# A nanobody against a bacterial NifU-like protein

A loop-borne cysteine marks this site on a bacterial NifU-like protein, with further cysteines, an aspartate and an arginine nearby and a run of helical leucines to one side. The binder is a 118-residue nanobody (VHH). Every structure and binding outcome here comes from computation, not experiment.

Target sequence: MALDELYQEILLDHYKHPRNKGRVENADLSVDLKNPFCGDEILLTVRFDQDKISAMAFEGHGCVISQASASLMTEKIKGLAIDEARQVIERFQRMLKREADEHSDTACSAACRHHASDEELDELNALQGVCEYPSRVKCAMLAWRSLMQALEQRKQIT

Starting nanobody: QVQLVESGGGLVQPGGSLRLSCVASGFTLSYYEMNWFRQAPGKEREFVAGVGAYNGNTYYADSVKGRFTVSRDDAKNTVYLQMNSLKPEDTGVYYCKRRGFFEGEDLWGQGTQVTVSS

Predicted structure:
């Protein structure tokens, strides 16, 4: 109960007072992702300094979860080396991954099995409860999909 | 009891205007992103407009941008859709939707019919 309330307050704080909201001036990359079925949208702008993500900012609109996730992501990722950012992405995906794998012919048995916090994720642990709701997982992942796409685009220009 | 009730639909001539209302009960509206969707006969529901929680931004589908305005009055627990310069292709059932949050999945209203016909 108290931990769930703390997590909700963290998410609401990031929604009402988003970190890194805006655009990076002279960005190296820009990724615009939109969900046409619900209208959620993120514009991610990124600048690199060698292999570091030196600046990151987002604009967009959508549900509290998608916007708070974007704010939390930019706060966690900004300043990291690209390899470190990939490790954070992997940990975040694992936190939200439902347990049925692609080899099961009963995808309806998928369940959220991760109840313990991941100390490497810091405040991102506030999003772990969305794993219980498949539609909320999509909201939480929108920003991270834009980051993954930005890192893929960077490979093509370096 | 948690619900959304739309009203204000009707028959209107092309070029006319309507104002839809969505009254929320059983929850505090200000916490939630709210959307309008519509469904024409034989088609899938499509996004129309959205307004963010806590006096958040508004945003629109391309097909209605410049003609429709979404707004919220959290003190009245109500969301509005002002529809101007209506066209026959705006015909359909209009639904109010509360985007899920801590409670999980989205909440839909029952809809209100809008018919644009000469």

Numbering is sequential along each chain, with no antibody scheme applied. Each mutant edits the nanobody and is compared with the working design, the best so far.

In the starting model, the binder's CDR2 lies against target Leu12, Tyr15, Lys16, Gly39 and His61. CDR3 reaches the target's cysteine region, its hydrophobic helical patch and Arg136, while framework Phe47 rests on target Cys38 and Gly39.

## 1. Mutant p.Gly100Val, p.Gly104Asp

For the p.Gly100Val, p.Gly104Asp variant, predicted affinity declines sharply. In CDR3, the backbone of Gly100 hydrogen-bonds to target Arg136, and Gly104 grazes target Tyr133 and Arg136. The mutant has no reliable modelled pose. Replacing both glycines may restrict the loop's shape, but neither edit can be singled out.

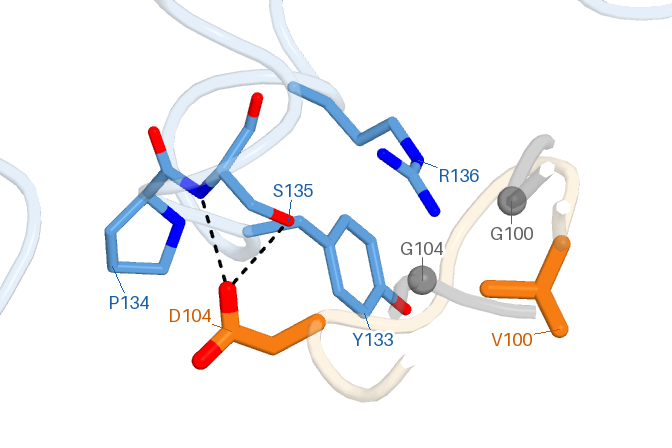
Edits p.Gly100Val and p.Gly104Asp near target Tyr133 and Arg136, with old side chains gray, new ones orange and target residues blue. Only one of the repeated predictions is pictured each time, with dashes for its possible hydrogen bonds; some don't hold up in repeat predictions, and the text doesn't count them.

## 2. Mutant p.Tyr59Leu, p.Glu103Trp

Predicted binding after p.Tyr59Leu and p.Glu103Trp is far worse than that of the working design. CDR2's Tyr59 lies against target Gly39 and His61, while CDR3's Glu103 only brushes target Tyr133. No convincing complex emerges. Leucine lacks the flat ring that may suit this surface, and tryptophan adds considerable bulk, so either could be responsible.

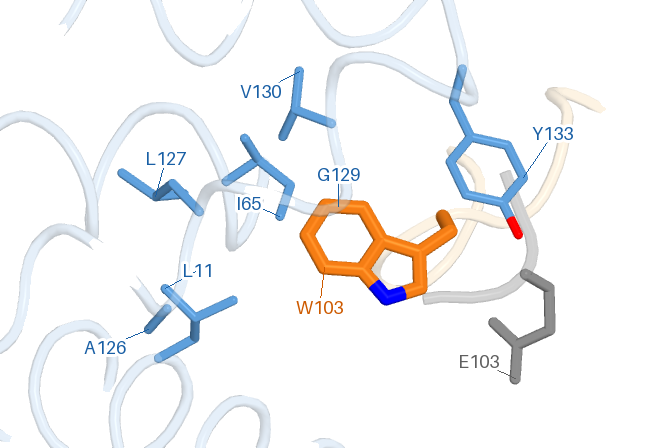
Edit p.Glu103Trp with target Leu11, Val130 and Tyr133.

## 3. Mutant p.Gly52Trp, p.Gly104Pro

Together, p.Gly52Trp and p.Gly104Pro are expected to leave the binder holding the target much less tightly. Both glycines have marginal contacts, Gly52 in CDR2 with target Tyr15 and Gly104 with target Tyr133 and Arg136. The mutant's placement is uncertain. Tryptophan may crowd CDR2 and proline restricts the CDR3 backbone, but this pair cannot separate those effects.

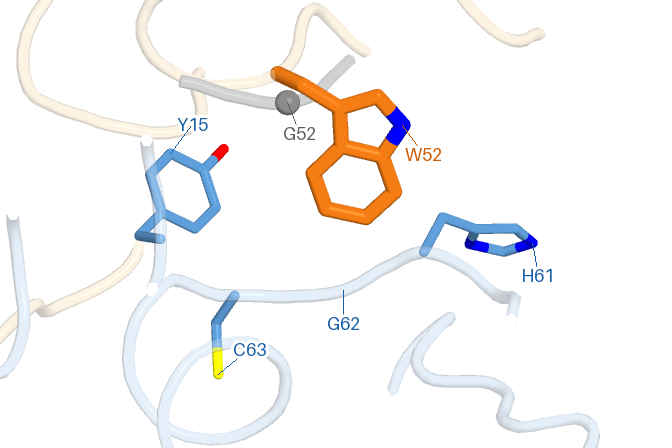
Edit p.Gly52Trp with target Tyr15, His61, Gly62 and Cys63.

## 4. Mutant p.Ala53Asn, p.Phe102His

With p.Ala53Asn and p.Phe102His, computed affinity falls steeply. Ala53 in CDR2 sits against target Tyr15 and hydrogen-bonds to it through the backbone. Phe102 in CDR3 covers target Gln8 and Leu11. Both edits put polar groups into nonpolar packing, a possible reason why the mutant finds no dependable pose.

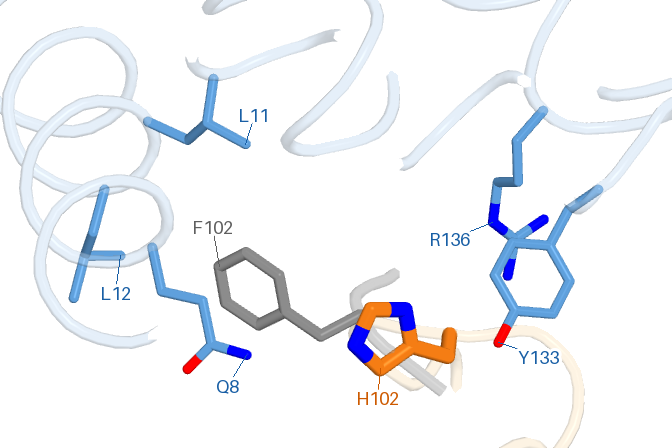
Edit p.Phe102His with target Gln8, Leu11 and Leu12.

## 5. Mutant p.Phe101Asn, p.Gly104Pro

Modelled binding after p.Phe101Asn and p.Gly104Pro is better than that of the working design, and both CDR3 edits are carried forward. Phe101 covers target Leu12, Val64 and Ile65, whereas the smaller Asn101 keeps only Val64. Pro104 turns a glancing contact with target Tyr133 into real packing, although Gly100 loses its hydrogen bond to target Arg136.

Proline may stiffen the loop while offering its ring to the tyrosine, but the credit belongs to the pair. Its tolerance here suggests that tryptophan is the larger problem in mutant 3.

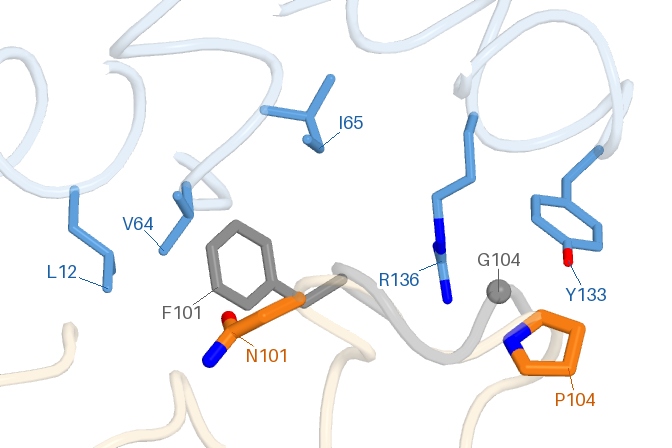
Edits p.Phe101Asn and p.Gly104Pro with target Leu12, Val64, Ile65, Tyr133 and Arg136.

## 6. Mutant p.Glu105Trp

The edit p.Glu105Trp is predicted to loosen the binder's hold. At this CDR3 position, glutamate and tryptophan both merely skim target Arg136, and binder Phe102 gains contact with target Val64. The contacts do not explain the decline, though losing a negative charge near the arginine could contribute.

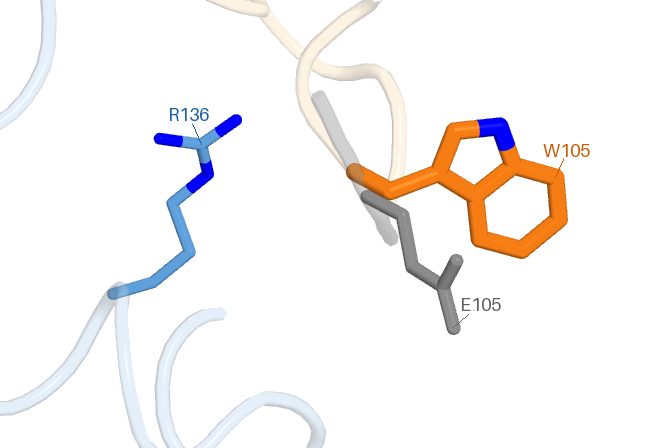
Edit p.Glu105Trp beside target Arg136.

## 7. Mutant p.Tyr59Gln, p.Phe102Tyr

For the p.Tyr59Gln, p.Phe102Tyr variant, expected affinity drops sharply, and no trustworthy pose remains. In the working design, Phe102 nestles among target Gln8, Leu11, Leu12 and Ile65, a largely nonpolar setting that may not suit an added hydroxyl. Glutamine also removes the ring resting on target Gly39 and His61, so the cause is unresolved.

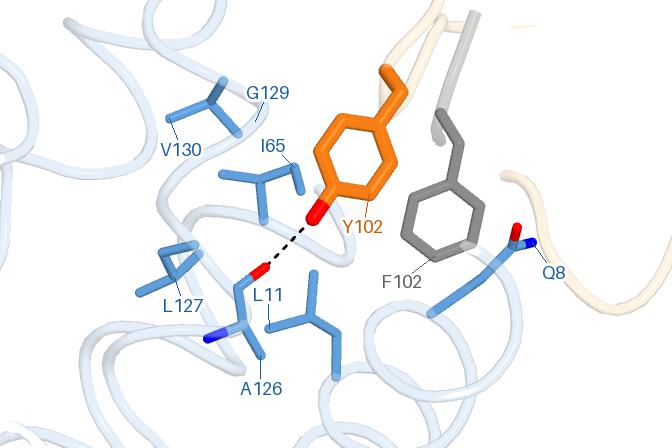
Edit p.Phe102Tyr with target Gln8, Leu11 and Ile65.

## 8. Mutant p.Ala53Leu, p.Arg99Glu

After p.Ala53Leu and p.Arg99Glu, computed binding is far poorer than the working design's, with no settled pose. CDR3's Arg99 lies along target Cys38 and Cys63 and forms a salt bridge with target Asp40, despite the like charge of target Arg136 nearby. Glutamate would be expected to repel Asp40. Leucine may also be too large for Ala53's place against target Tyr15.

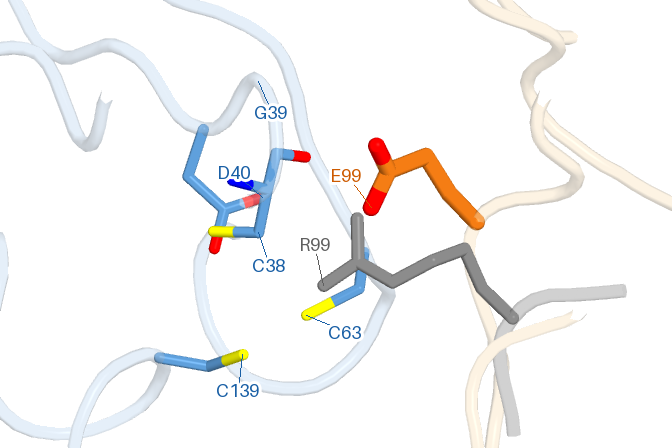
Edit p.Arg99Glu with target Cys38, Asp40 and Cys63.

## 9. Mutant p.Arg99Phe, p.Gly100Glu

Combining p.Arg99Phe with p.Gly100Glu probably leaves the binder much more weakly bound, according to the prediction. Phenylalanine could in principle cover the target's cysteines, but it cannot replace the salt bridge to target Asp40. Glutamate adds a side chain where Gly100 only just reaches target Arg136. The mutant cannot be placed reliably, which fits a need for Arg99 without isolating it.

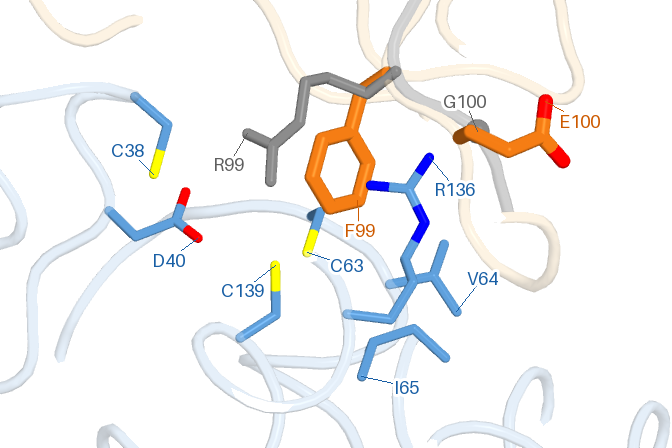
Edits p.Arg99Phe and p.Gly100Glu laid onto the earlier design's pose, with target Cys38, Asp40, Cys63 and Arg136.

## 10. Mutant p.Pro104Ala

For the p.Pro104Ala variant, modelled affinity declines. Alanine gives up proline's packing on target Tyr133 and only brushes target Arg136. Binder Glu105 picks up target Tyr133 and Ser135, and binder Tyr54 gains target Leu12. However, binder Ala53, Asn101 and Phe102 lose packing on target Tyr15, Val64 and Leu12, respectively.

This single edit shows that proline matters here, plausibly through both its own contact and its control of loop shape.

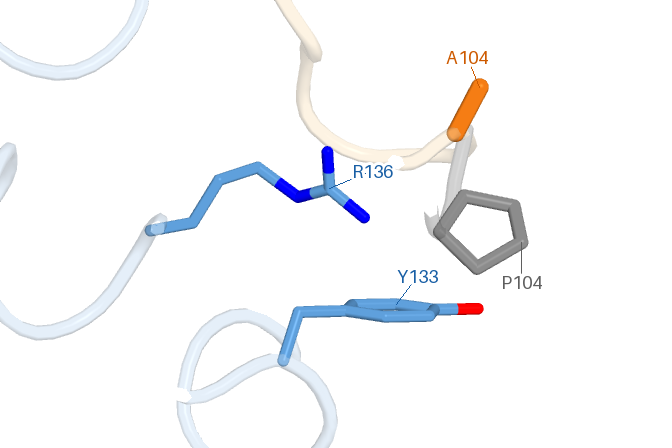
Edit p.Pro104Ala with target Tyr133 and Arg136.

## 11. Mutant p.Tyr59Arg, p.Asp106Glu

Predicted binding after p.Tyr59Arg and p.Asp106Glu falls far below that of the working design, and the pose is no longer credible. Arginine puts a flexible, charged chain where the ring meets target Gly39 and His61. Glutamate keeps the charge of CDR3's Asp106, but its extra length may disturb the salt bridge to target Arg136.

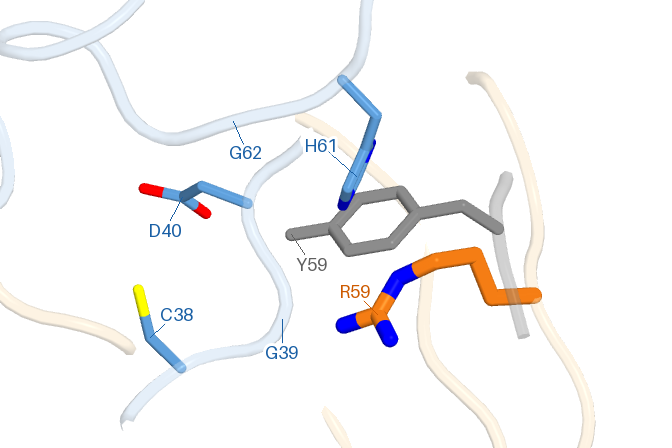
Edit p.Tyr59Arg with target Gly39, Asp40 and His61.

## 12. Mutant p.Glu103Pro

The edit p.Glu103Pro is expected to leave the binder less tightly bound. Glu103 grazes target Arg136, while proline makes no lasting contact. Binder Phe102 gains target Val64, and binder Pro104 and Glu105 gain hydrogen bonds to target Arg136 and Tyr133, respectively. These gains do not account for the decline; consecutive prolines may constrain the loop too much.

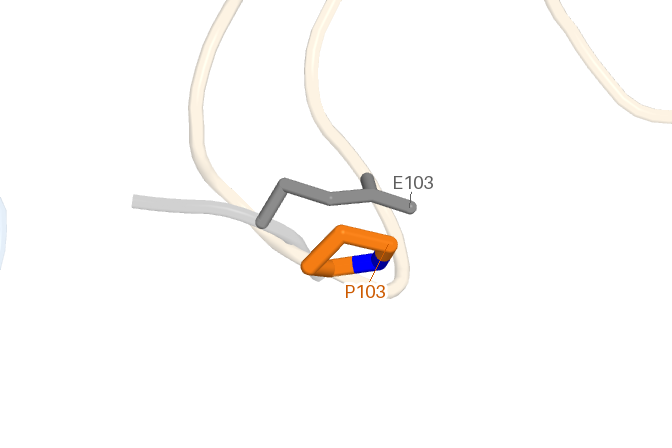
Edit p.Glu103Pro, with no target residue close enough to be drawn.

## 13. Mutant p.Phe102Leu, p.Pro104Gly

With p.Phe102Leu and p.Pro104Gly, predicted affinity decreases. Leu102 keeps target Gln8 and Leu11 but trades Leu12 and Ile65 for Gly129 and Val130. Gly104 only skims target Tyr133, and binder Asn101 loses target Val64. Binder Tyr54 and Glu105 gain target Leu12 and Tyr133, respectively. Much of this resembles mutant 10, so the missing proline could explain the result without leucine being at fault.

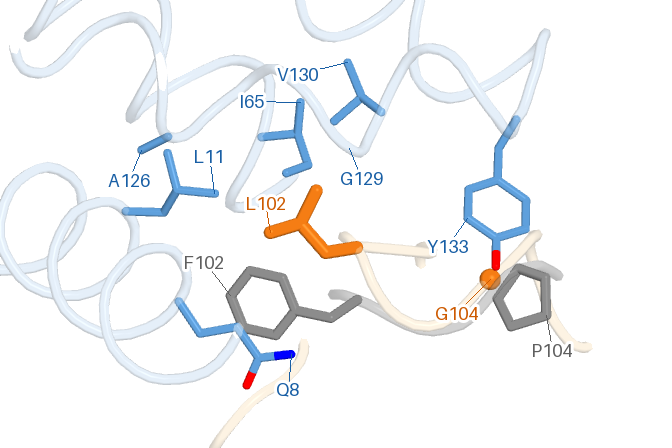
Edits p.Phe102Leu and p.Pro104Gly with target Gln8, Leu11, Ile65, Val130 and Tyr133.

## 14. Mutant p.Glu103Lys

Computed binding after p.Glu103Lys is better than that of the working design, and the edit is carried forward. Where glutamate brushes target Arg136, lysine packs against target Tyr133, plausibly because its long aliphatic chain suits an aromatic face.

The interface also shifts elsewhere. Framework Asp62 gains a salt bridge with target Lys34, binder Tyr59 gains target Gly62, and binder Tyr54 trades target Tyr15 for Leu12. Binder Glu33 and Phe102 lose target Gly62 and Leu12, respectively. The benefit may therefore be partly indirect.

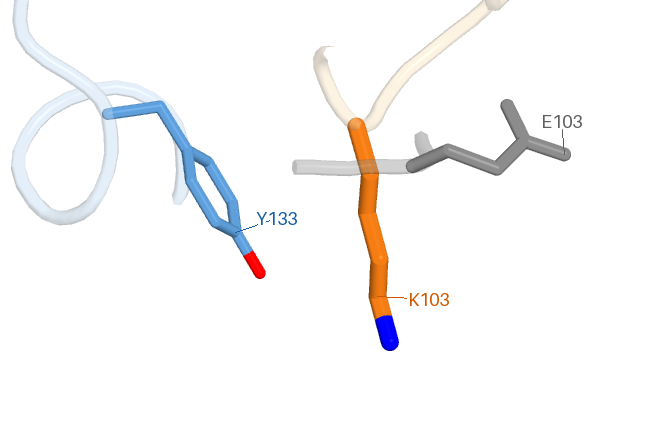
Edit p.Glu103Lys beside target Tyr133.

## 15. Mutant p.Tyr59Met, p.Pro104Lys

Together, p.Tyr59Met and p.Pro104Lys are predicted to weaken binding greatly, leaving no well-defined complex. Tyr59 now covers target Gly39, His61 and Gly62, and Pro104 rests on target Tyr133 and Arg136. Both rings give way to flexible chains, and lysine brings positive charge toward the arginine. Either edit could be costly.

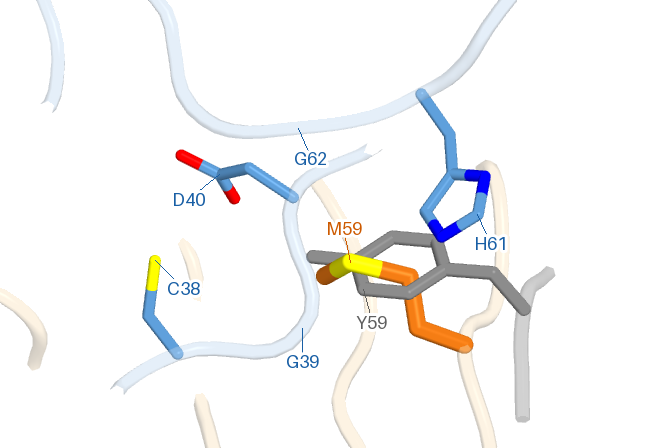
Edit p.Tyr59Met with target Gly39, His61 and Gly62.

## 16. Mutant p.Tyr59Pro

For the p.Tyr59Pro variant, computed affinity declines steeply. Proline retains target His61 but loses Gly39 and Gly62, and the salt bridge from binder Asp62 to target Lys34 disappears. Binder Tyr54 shifts from target Leu12 back to Tyr15, and binder Asn57 hydrogen-bonds to the backbone of target Gly60.

This edit isolates position 59. Proline may distort the backbone, but the poor predictions for every replacement suggest that a broad, flat ring suits this glycine-rich surface.

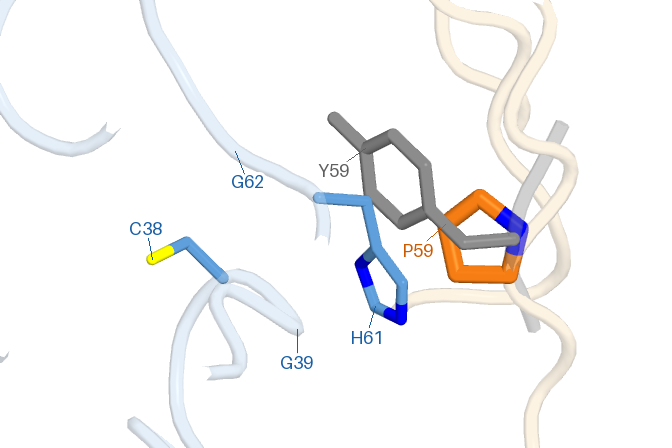
Edit p.Tyr59Pro with target Gly39, His61 and Gly62.

## 17. Mutant p.Ala53Val, p.Gly100Asp

Modelled binding after p.Ala53Val and p.Gly100Asp is worse than that of the working design. Val53 preserves the packing and backbone hydrogen bond with target Tyr15. Asp100 keeps the backbone bond to target Arg136, which Gly100 has by now regained, but adds no salt bridge. Binder Phe102 gains target Leu12 as binder Tyr54 loses it. These small shifts do not clearly explain the decline.

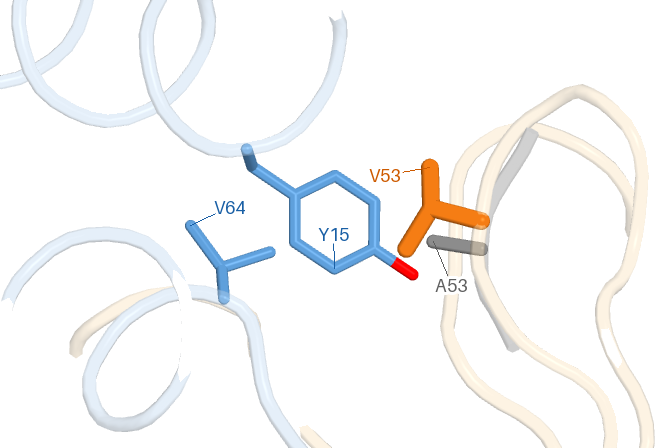
Edit p.Ala53Val with target Tyr15 and Val64.

## What the target favors

The best design is mutant 14, carrying p.Phe101Asn, p.Glu103Lys and p.Gly104Pro. Its modelled interface is confident, and its predicted binding is far better than that of the starting nanobody.

Final nanobody: QVQLVESGGGLVQPGGSLRLSCVASGFTLSYYEMNWFRQAPGKEREFVAGVGAYNGNTYYADSVKGRFTVSRDDAKNTVYLQMNSLKPEDTGVYYCKRRGNFKPEDLWGQGTQVTVSS

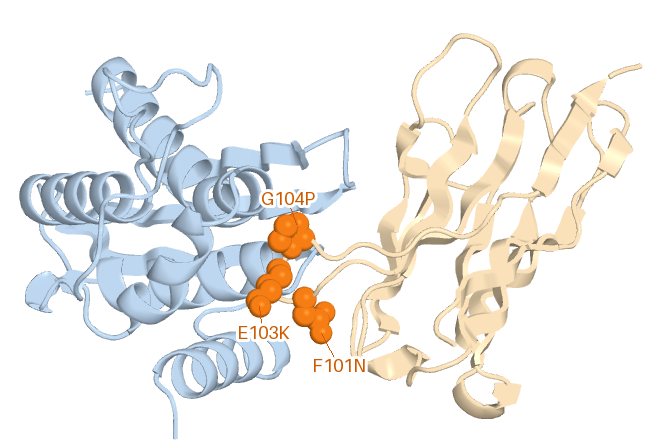
The whole final complex, with the target pale blue, the binder pale orange and side chains that differ from the start as orange spheres.

Single edits give the firmest guidance. The predictions favor tyrosine at binder position 59, over target Gly39, His61 and Gly62. Against target Tyr133, they favor lysine's long chain at 103 and proline's rigid ring at 104. They disfavor proline at 59 or 103, alanine at 104 and tryptophan at 105.

Paired edits give more tentative support for arginine at binder position 99, reaching past the target's cysteines to Asp40, and a nonpolar side chain at 102, against target Gln8, Leu11 and Val64. Asparagine serves at 101 alongside Pro104, and the backbone from 100 to 102 hydrogen-bonds to target Arg136. Small residues look safest at binder positions 52, 53 and 100.

Overall, the predictions favor a well-shaped CDR3 with the Tyr59 ring and Arg99 salt bridge intact. They argue against bulk beside target Tyr15, polar groups on the ring at 102, and adding acidic residues simply because target Arg136 is near.